User: The target is a pyridoxamine 5'-phosphate oxidase N-terminal domain-containing protein from Actinomycetes.

Target sequence: MADDTYDPRTLIADSSLGILATIRANGLPQLSPVTTVYDRDADTVLVSMTAGRAKTVNLRRDPRAAVEFTSADGYTWATAEGAVTLTGPGTEPDGPEVDALVEYYRRGAGEHPDWDEYRSVMVSDRRVLMTLHIERVYGEKLR

Starting nanobody, numbered sequentially: DVQLQASGGGSVQAGGSLRLSCVASQNLLSSFFVGWYRQVPGSQRERVALIIFRKIEYAGSVEGRFTISRDNAKNSIYLQMNNLKPEDSAVYYCRALIDEDYWGQGTQVTVSS

Co-folded model of the target and the binder:
Amino acid sequence: MADDTYDPRTLIADSSLGILATIRANGLPQLSPVTTVYDRDADTVLVSMTAGRAKTVNLRRDPRAAVEFTSADGYTWATAEGAVTLTGPGTEPDGPEVDALVEYYRRGAGEHPDWDEYRSVMVSDRRVLMTLHIERVYGEKLR
Amino acid sequence: DVQLQASGGGSVQAGGSLRLSCVASQNLLSSFFVGWYRQVPGSQRERVALIIFRKIEYAGSVEGRFTISRDNAKNSIYLQMNNLKPEDSAVYYCRALIDEDYWGQGTQVTVSS
């Protein structure tokens, strides 16, 4: 029986792994697992990705996206839908694009033991921050 | 393209120990999700141990006996397995989510009673 007191944002906040759906040029969905951070105050889902990957290219063309989350036992799920903004890739370790990736890590994990190394890798790996601005959330808890 | 190379499996008597290693062909600092899974023939692949950001999770059946770790300088993920039991026999797969989901080829662990 579905739990009608269930708030899908609870699972989103408790999750660090989701499935991102982006829109390919031919209109078909492209699905991939991503590591997520939920910002409750901004109501956004943050994802770090590499500039040249299919998901990133798709989002630059069409910013509509969804992220789905499913609990380990499969009986609780949530989907967040909305529009995406992309930040990066940055070319300066101390620049604002890399600052955004530092904040992503800080929100997900706290302080990194070596921020200088982290910042350098974000530049060399051409990392981009996806921010999903949530417009709709839905989901169900079945037990 | 990223490749994960798993090693360290083998045969051991019950009560013994093994240390599994998984070496990535790329820098793991961008990977915030790494783990070990295992599978016996005829069963679904099951989660053994995960690192998600700084949070570590273990399957109940291995907690207290197994320890997952990572060494970013060596681009490596490890699973220290102590007090092994026959039910731990399986193929063990490492996993890393970098820019896509990557899996190692597996390494066999066989525990005899």

All structures and binding effects here are computed, not measured.

What do the swaps R54L and E100Y do?

Expert: Predicted binding is much weaker. Binder R54 in CDR2 originally rests on target A109, while E100 in CDR3 grazes target R53 and K55. The new design cannot be placed reliably on the target, so contacts do not explain the loss. The starting nanobody remains the template.

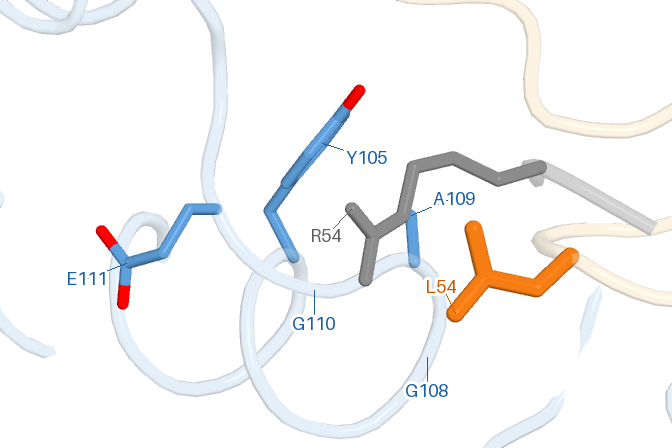
R54L near target Y105 and G108 to E111, with the old side chain gray, the new one orange and target residues blue. Only one of the repeated predictions is pictured each time, with dashes for its possible hydrogen bonds; a bond that most other predictions lack is treated as absent in the text.

User: What about F33I in CDR1?

Expert: This design is a poorer predicted binder and is dropped. Isoleucine keeps the contact with target L17 and adds T35, but CDR3 contacts shift, and binder Y102 loses its hydrogen bond to target R53. Branching close to the backbone may fit poorly here.

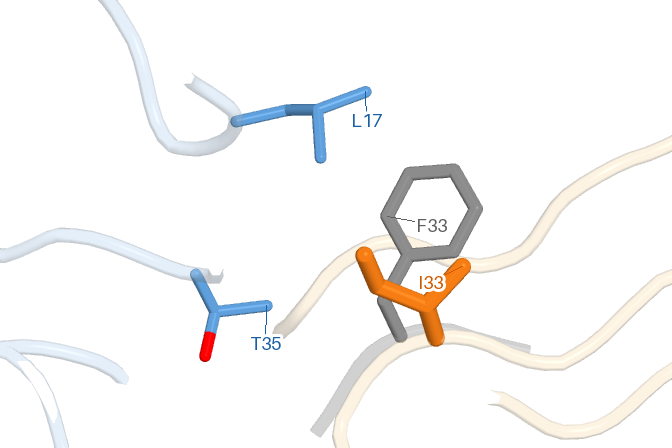
F33I beside target L17 and T35.

User: And L97F in CDR3?

Expert: It is predicted to bind far more weakly, leaving the template unchanged. Leucine sits against target strand residues P33 and V34, whereas phenylalanine yields no dependable model of the complex. The ring may be too bulky.

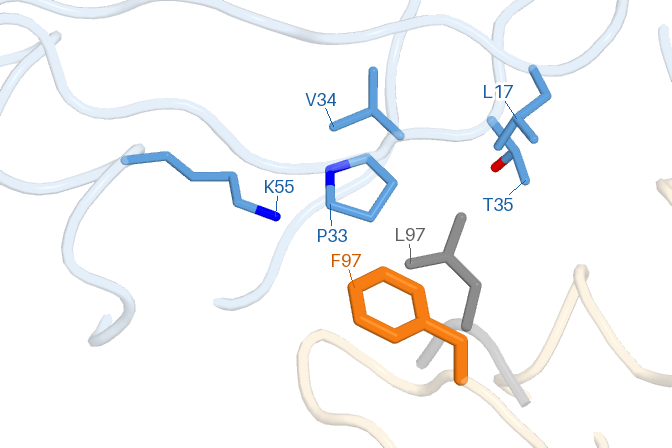
L97F with target L17, P33, V34, T35 and K55.

User: How does F53A in CDR2 fare?

Expert: It is predicted to bind more tightly and becomes the template. Phenylalanine touches target S16, T35, V37, Y104, G108 and A109, while alanine only brushes S16 and G108. Binder F32 now reaches target G108, and binder L29 reaches target H112. Despite its contacts, the ring may have kept CDR1 from settling.

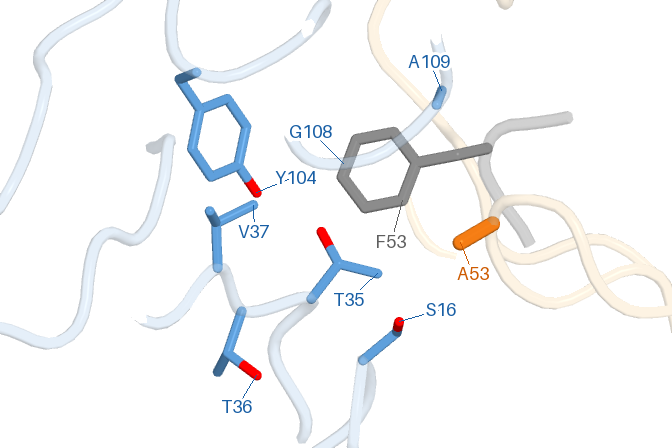
F53A among target S16, T35, V37, Y104, G108 and A109.

User: What happens with L29I and F32M in CDR1?

Expert: The pair is predicted to stabilize the complex, and both swaps carry forward. Binder position 29 still meets target H112, E117, Y118 and V121. M32 keeps the ring's contacts with target T35, Y104, G108 and A109 and adds Y105, while binder R54 gains a backbone hydrogen bond to target G108. Flexible methionine may follow this helix better, though neither swap is tested alone.

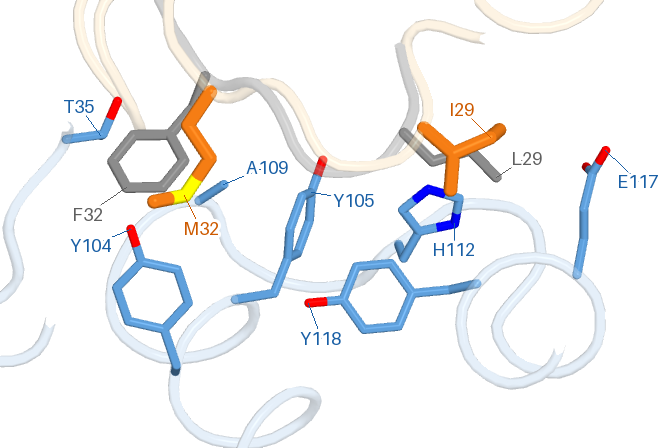
F32M and L29I with target T35, Y104, Y105, A109, H112, E117 and Y118.

User: What about R54Y with D99A?

Expert: The design is expected to be a much weaker binder, so the template stays. Tyrosine still touches target A109 but loses arginine's hydrogen bonds to the backbone of R106 and R107. In CDR3, alanine trades aspartate's salt bridge to target R53 and contact with T50 for contact with R127. Either polar loss could be responsible.

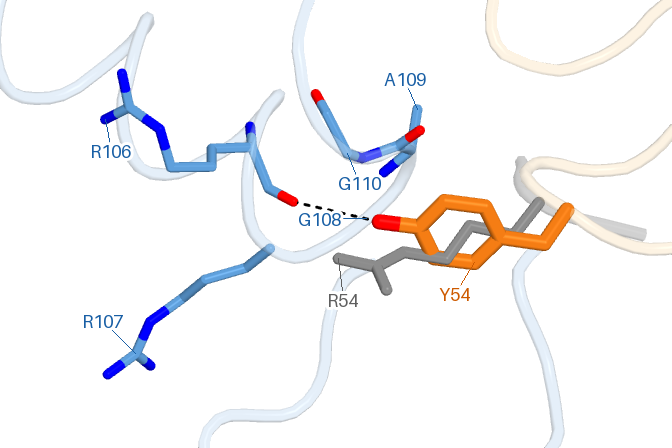
R54Y beside target R106 to G110.

User: And N27Q with I29P?

Expert: These CDR1 swaps are predicted to destabilize the complex greatly and are not kept. Binder position 27 moves from target V121 to a hydrogen bond with D125. Proline gains a backbone hydrogen bond to target H112 but gives up E117, Y118 and V121. Uncovering that helix probably costs more than the new bonds return.

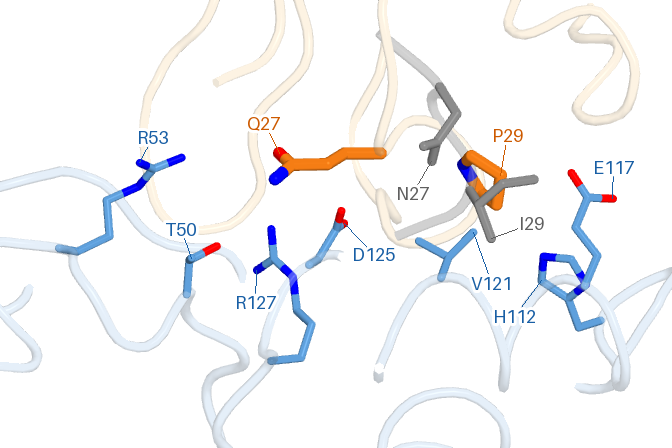
I29P and N27Q with target H112, E117, V121 and D125.

User: What does E100D do?

Expert: Predicted binding is about the same, and the template keeps E100. The shorter acid holds the salt bridge to target R53 but loses the one to K55, while binder S30 gains a hydrogen bond to target R127. The lost bridge may be dispensable or compensated.

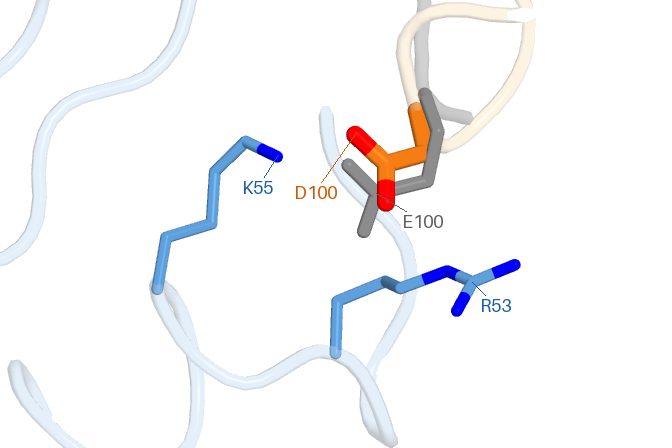
E100D beside target R53 and K55.

User: How about S30A and F33L?

Expert: This is a better predicted binder and the new template. Serine only skims target Y118, M122 and R127, whereas alanine settles against R127. Leucine preserves the contact with target L17, and binder I29 gains a backbone hydrogen bond to target H112. Smaller side chains may seat CDR1 better, but their contributions cannot be separated.

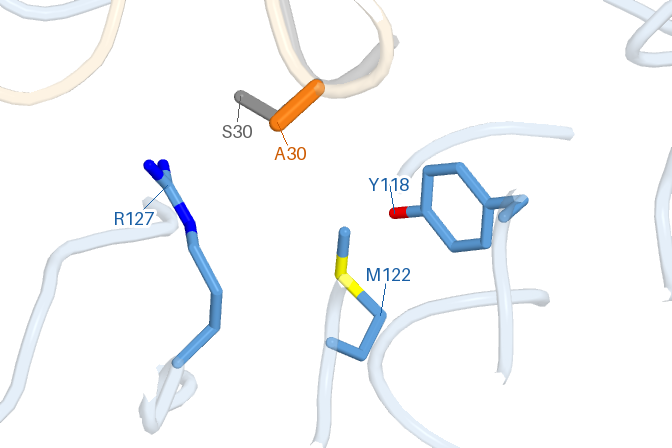
S30A near target Y118, M122 and R127.

User: What follows from I29T and A30V?

Expert: Predicted binding is far weaker, so neither stays. Threonine hydrogen-bonds to target H112 but loses isoleucine's contacts with Y118 and V121. Valine meets target V121 and M122 in place of R127. A small polar residue at binder position 29 may cover the helix poorly, or the added bulk at 30 may displace the loop.

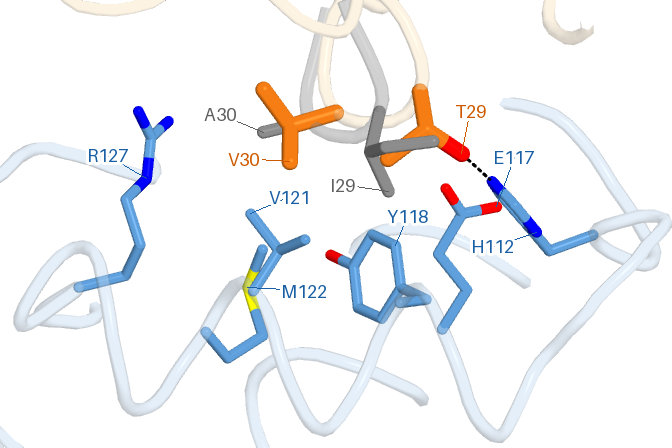
I29T and A30V with target H112, E117, Y118, V121, M122 and R127.

User: And L97Q with Y102P in CDR3?

Expert: The result is a much poorer predicted binder, and the template stands. Glutamine leaves the nonpolar patch at target P33 and V34 and only grazes R53 and R127. Proline loses tyrosine's hydrogen bond to target R53 and finds no lasting partner. A new salt bridge from binder D101 to target R53 apparently cannot compensate.

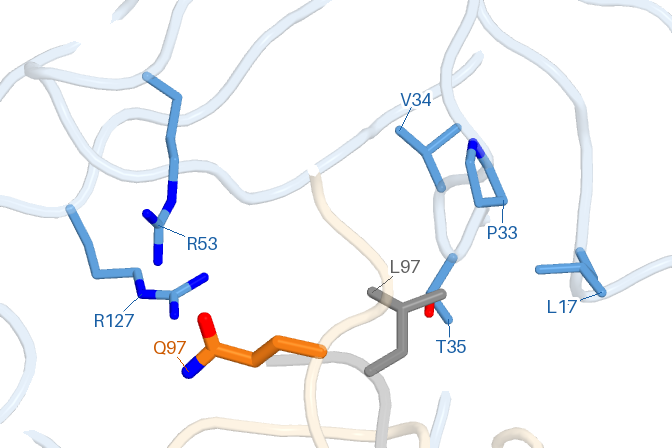
L97Q with target L17, P33, V34, T35, R53 and R127.

User: What about the binder swaps V34I and I52L?

Expert: This design is expected to be a stronger binder and becomes the template. Position 34 in CDR1 has no persistent target contact either way, and position 52 in CDR2 touches target S16 and L17 both before and after. Binder N27 gains a hydrogen bond to target D125, while binder R54 loses its backbone bond to target G108. These contacts do not clearly explain the gain.

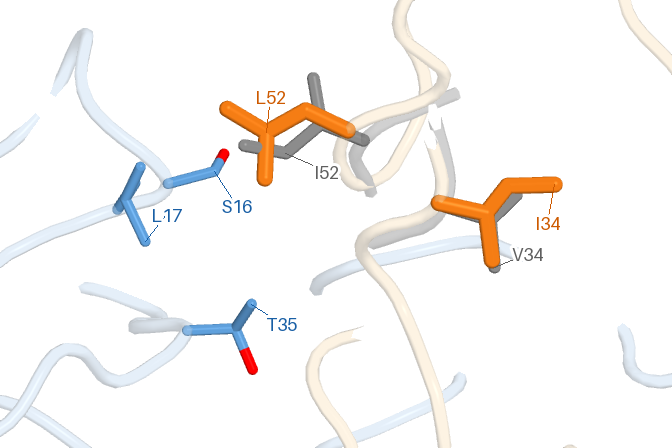
I52L and V34I with target S16, L17 and T35.

User: How does L52F compare?

Expert: It is predicted to bind much more weakly, so leucine stays. The ring still touches target S16 and L17, but binder R54 loses its hydrogen bond to target R106, and binder E100 its salt bridge to target K55. The extra bulk may nudge the nanobody out of position.

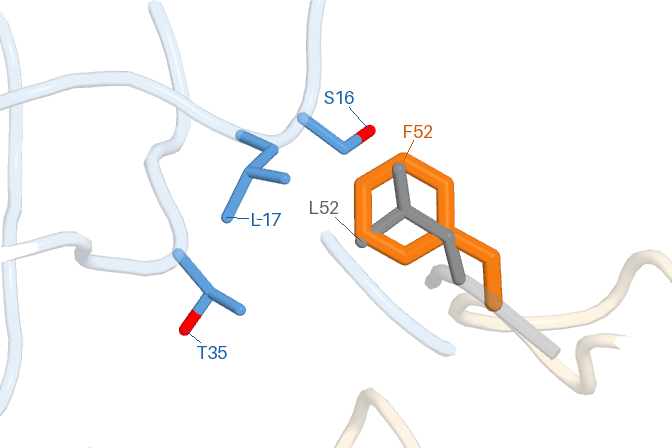
L52F beside target S16, L17 and T35.

User: And L33V with L52V?

Expert: Together they are predicted to destabilize the complex substantially, and both leucines are retained. Each leucine touches target L17, which neither valine does: binder V33 meets target T35, and binder V52 keeps only target S16. Valine may be too short to bury that hydrophobic side chain.

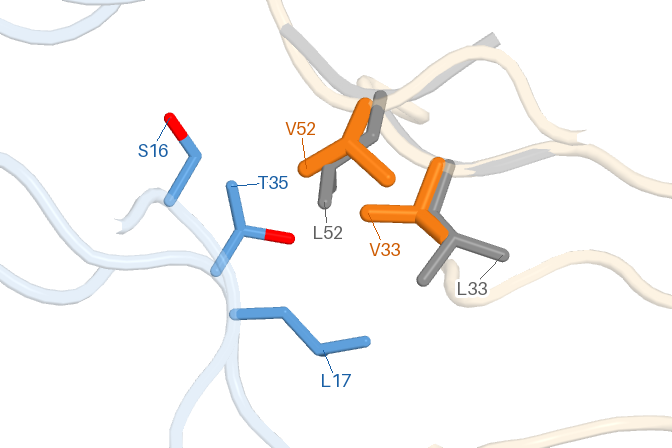
L52V and L33V near target S16, L17 and T35.

User: What do N27Y and R54S do?

Expert: Predicted binding is weaker, and the template is unchanged. Tyrosine exchanges asparagine's hydrogen bond to target D125 for contact with V121. Serine stays against target A109 but lacks arginine's bonds to the R106 and R107 backbone, probably for want of reach. Either swap could account for the decline.

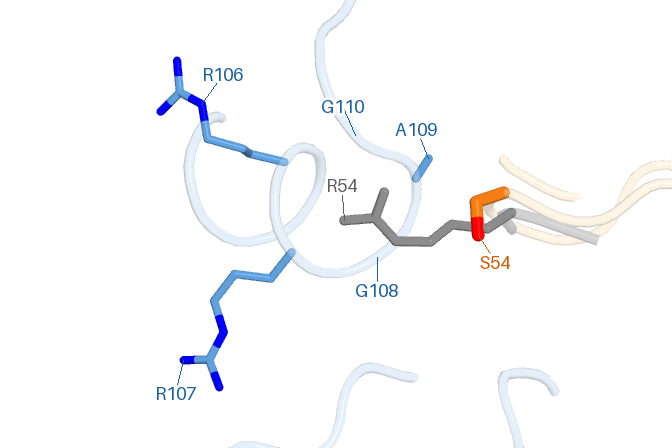
R54S beside target R106 to G110.

User: How about I29H with D99E?

Expert: The design is expected to be a far weaker binder and is set aside. Histidine hydrogen-bonds to target H112 and E117 but loses Y118. Glutamate keeps the salt bridge to target R53 and adds a hydrogen bond to T50, yet loses the backbone bond to K55. Binder E100 also loses its bridge to target K55. Shape may matter more here than added hydrogen bonds.

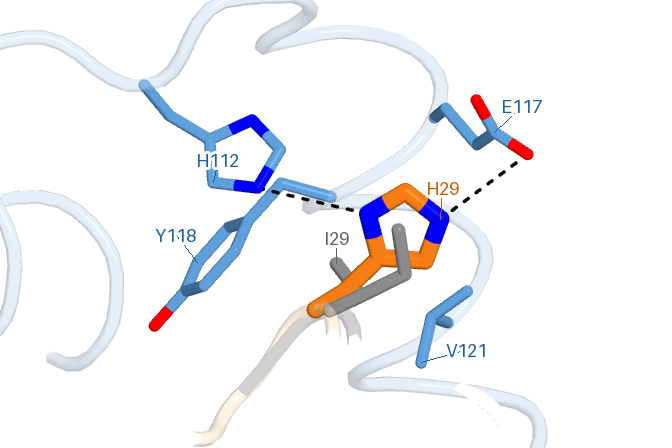
I29H among target H112, E117, Y118 and V121.

User: And A53Y with Y102E?

Expert: This is a much poorer predicted binder, so neither swap is adopted. Where alanine makes only glancing contact, tyrosine presses on target S16, T35 and G108 and hydrogen-bonds to the T36 backbone, but binder L52 loses target L17. Glutamate at binder position 102 forfeits the hydrogen bond to target R53. Renewed crowding would agree with F53A, though Y102E may contribute.

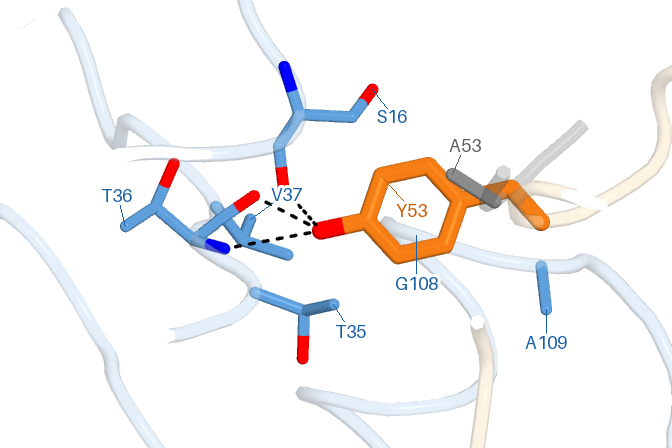
A53Y among target S16, T35, T36, V37, G108 and A109.

User: Which design is best overall?

Expert: The template carrying L29I, S30A, F32M, F33L, V34I, I52L and F53A, which is predicted to bind far more tightly than the starting nanobody.

Its sequence: DVQLQASGGGSVQAGGSLRLSCVASQNLIASMLIGWYRQVPGSQRERVALILARKIEYAGSVEGRFTISRDNAKNSIYLQMNNLKPEDSAVYYCRALIDEDYWGQGTQVTVSS

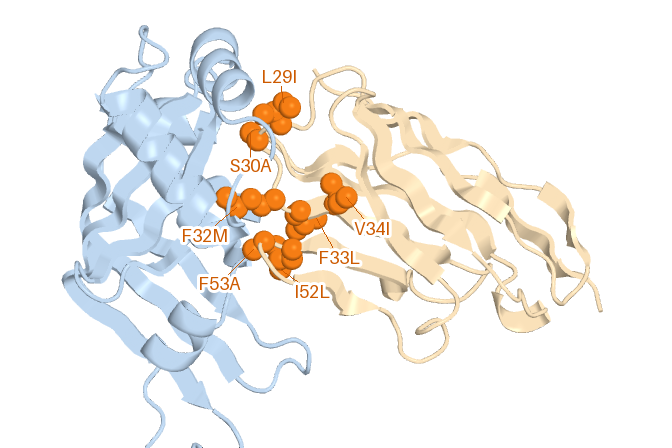
The whole final complex, with the target pale blue, the binder pale orange and side chains that differ from the start as orange spheres.

User: What does this target want from a binder?

Expert: The predictions favor moderately sized nonpolar side chains. Binder I29 covers the target helix at E117, Y118 and V121, and binder M32 lies against target T35, Y104 and Y105. Leucines at binder positions 33 and 52 share target L17, and binder L97 covers target P33 and V34. Alanine suits binder position 53 and possibly 30.

Around these, they favor keeping the polar links: binder R54 to the backbone of target R106 and R107, binder N27 to target D125, and binder D99, Y102 and either acid at 100 to target R53. Many of these preferences rest on paired swaps, so individual roles are inferred.

They disfavor aromatic rings at binder positions 52, 53 and 97, and branching near the backbone at 33. Designs with proline or polar residues at 29, or without R54 or D99, also have weaker predicted binding. Added contacts seem a poor trade when they uncover the target's nonpolar patches or break the existing polar links.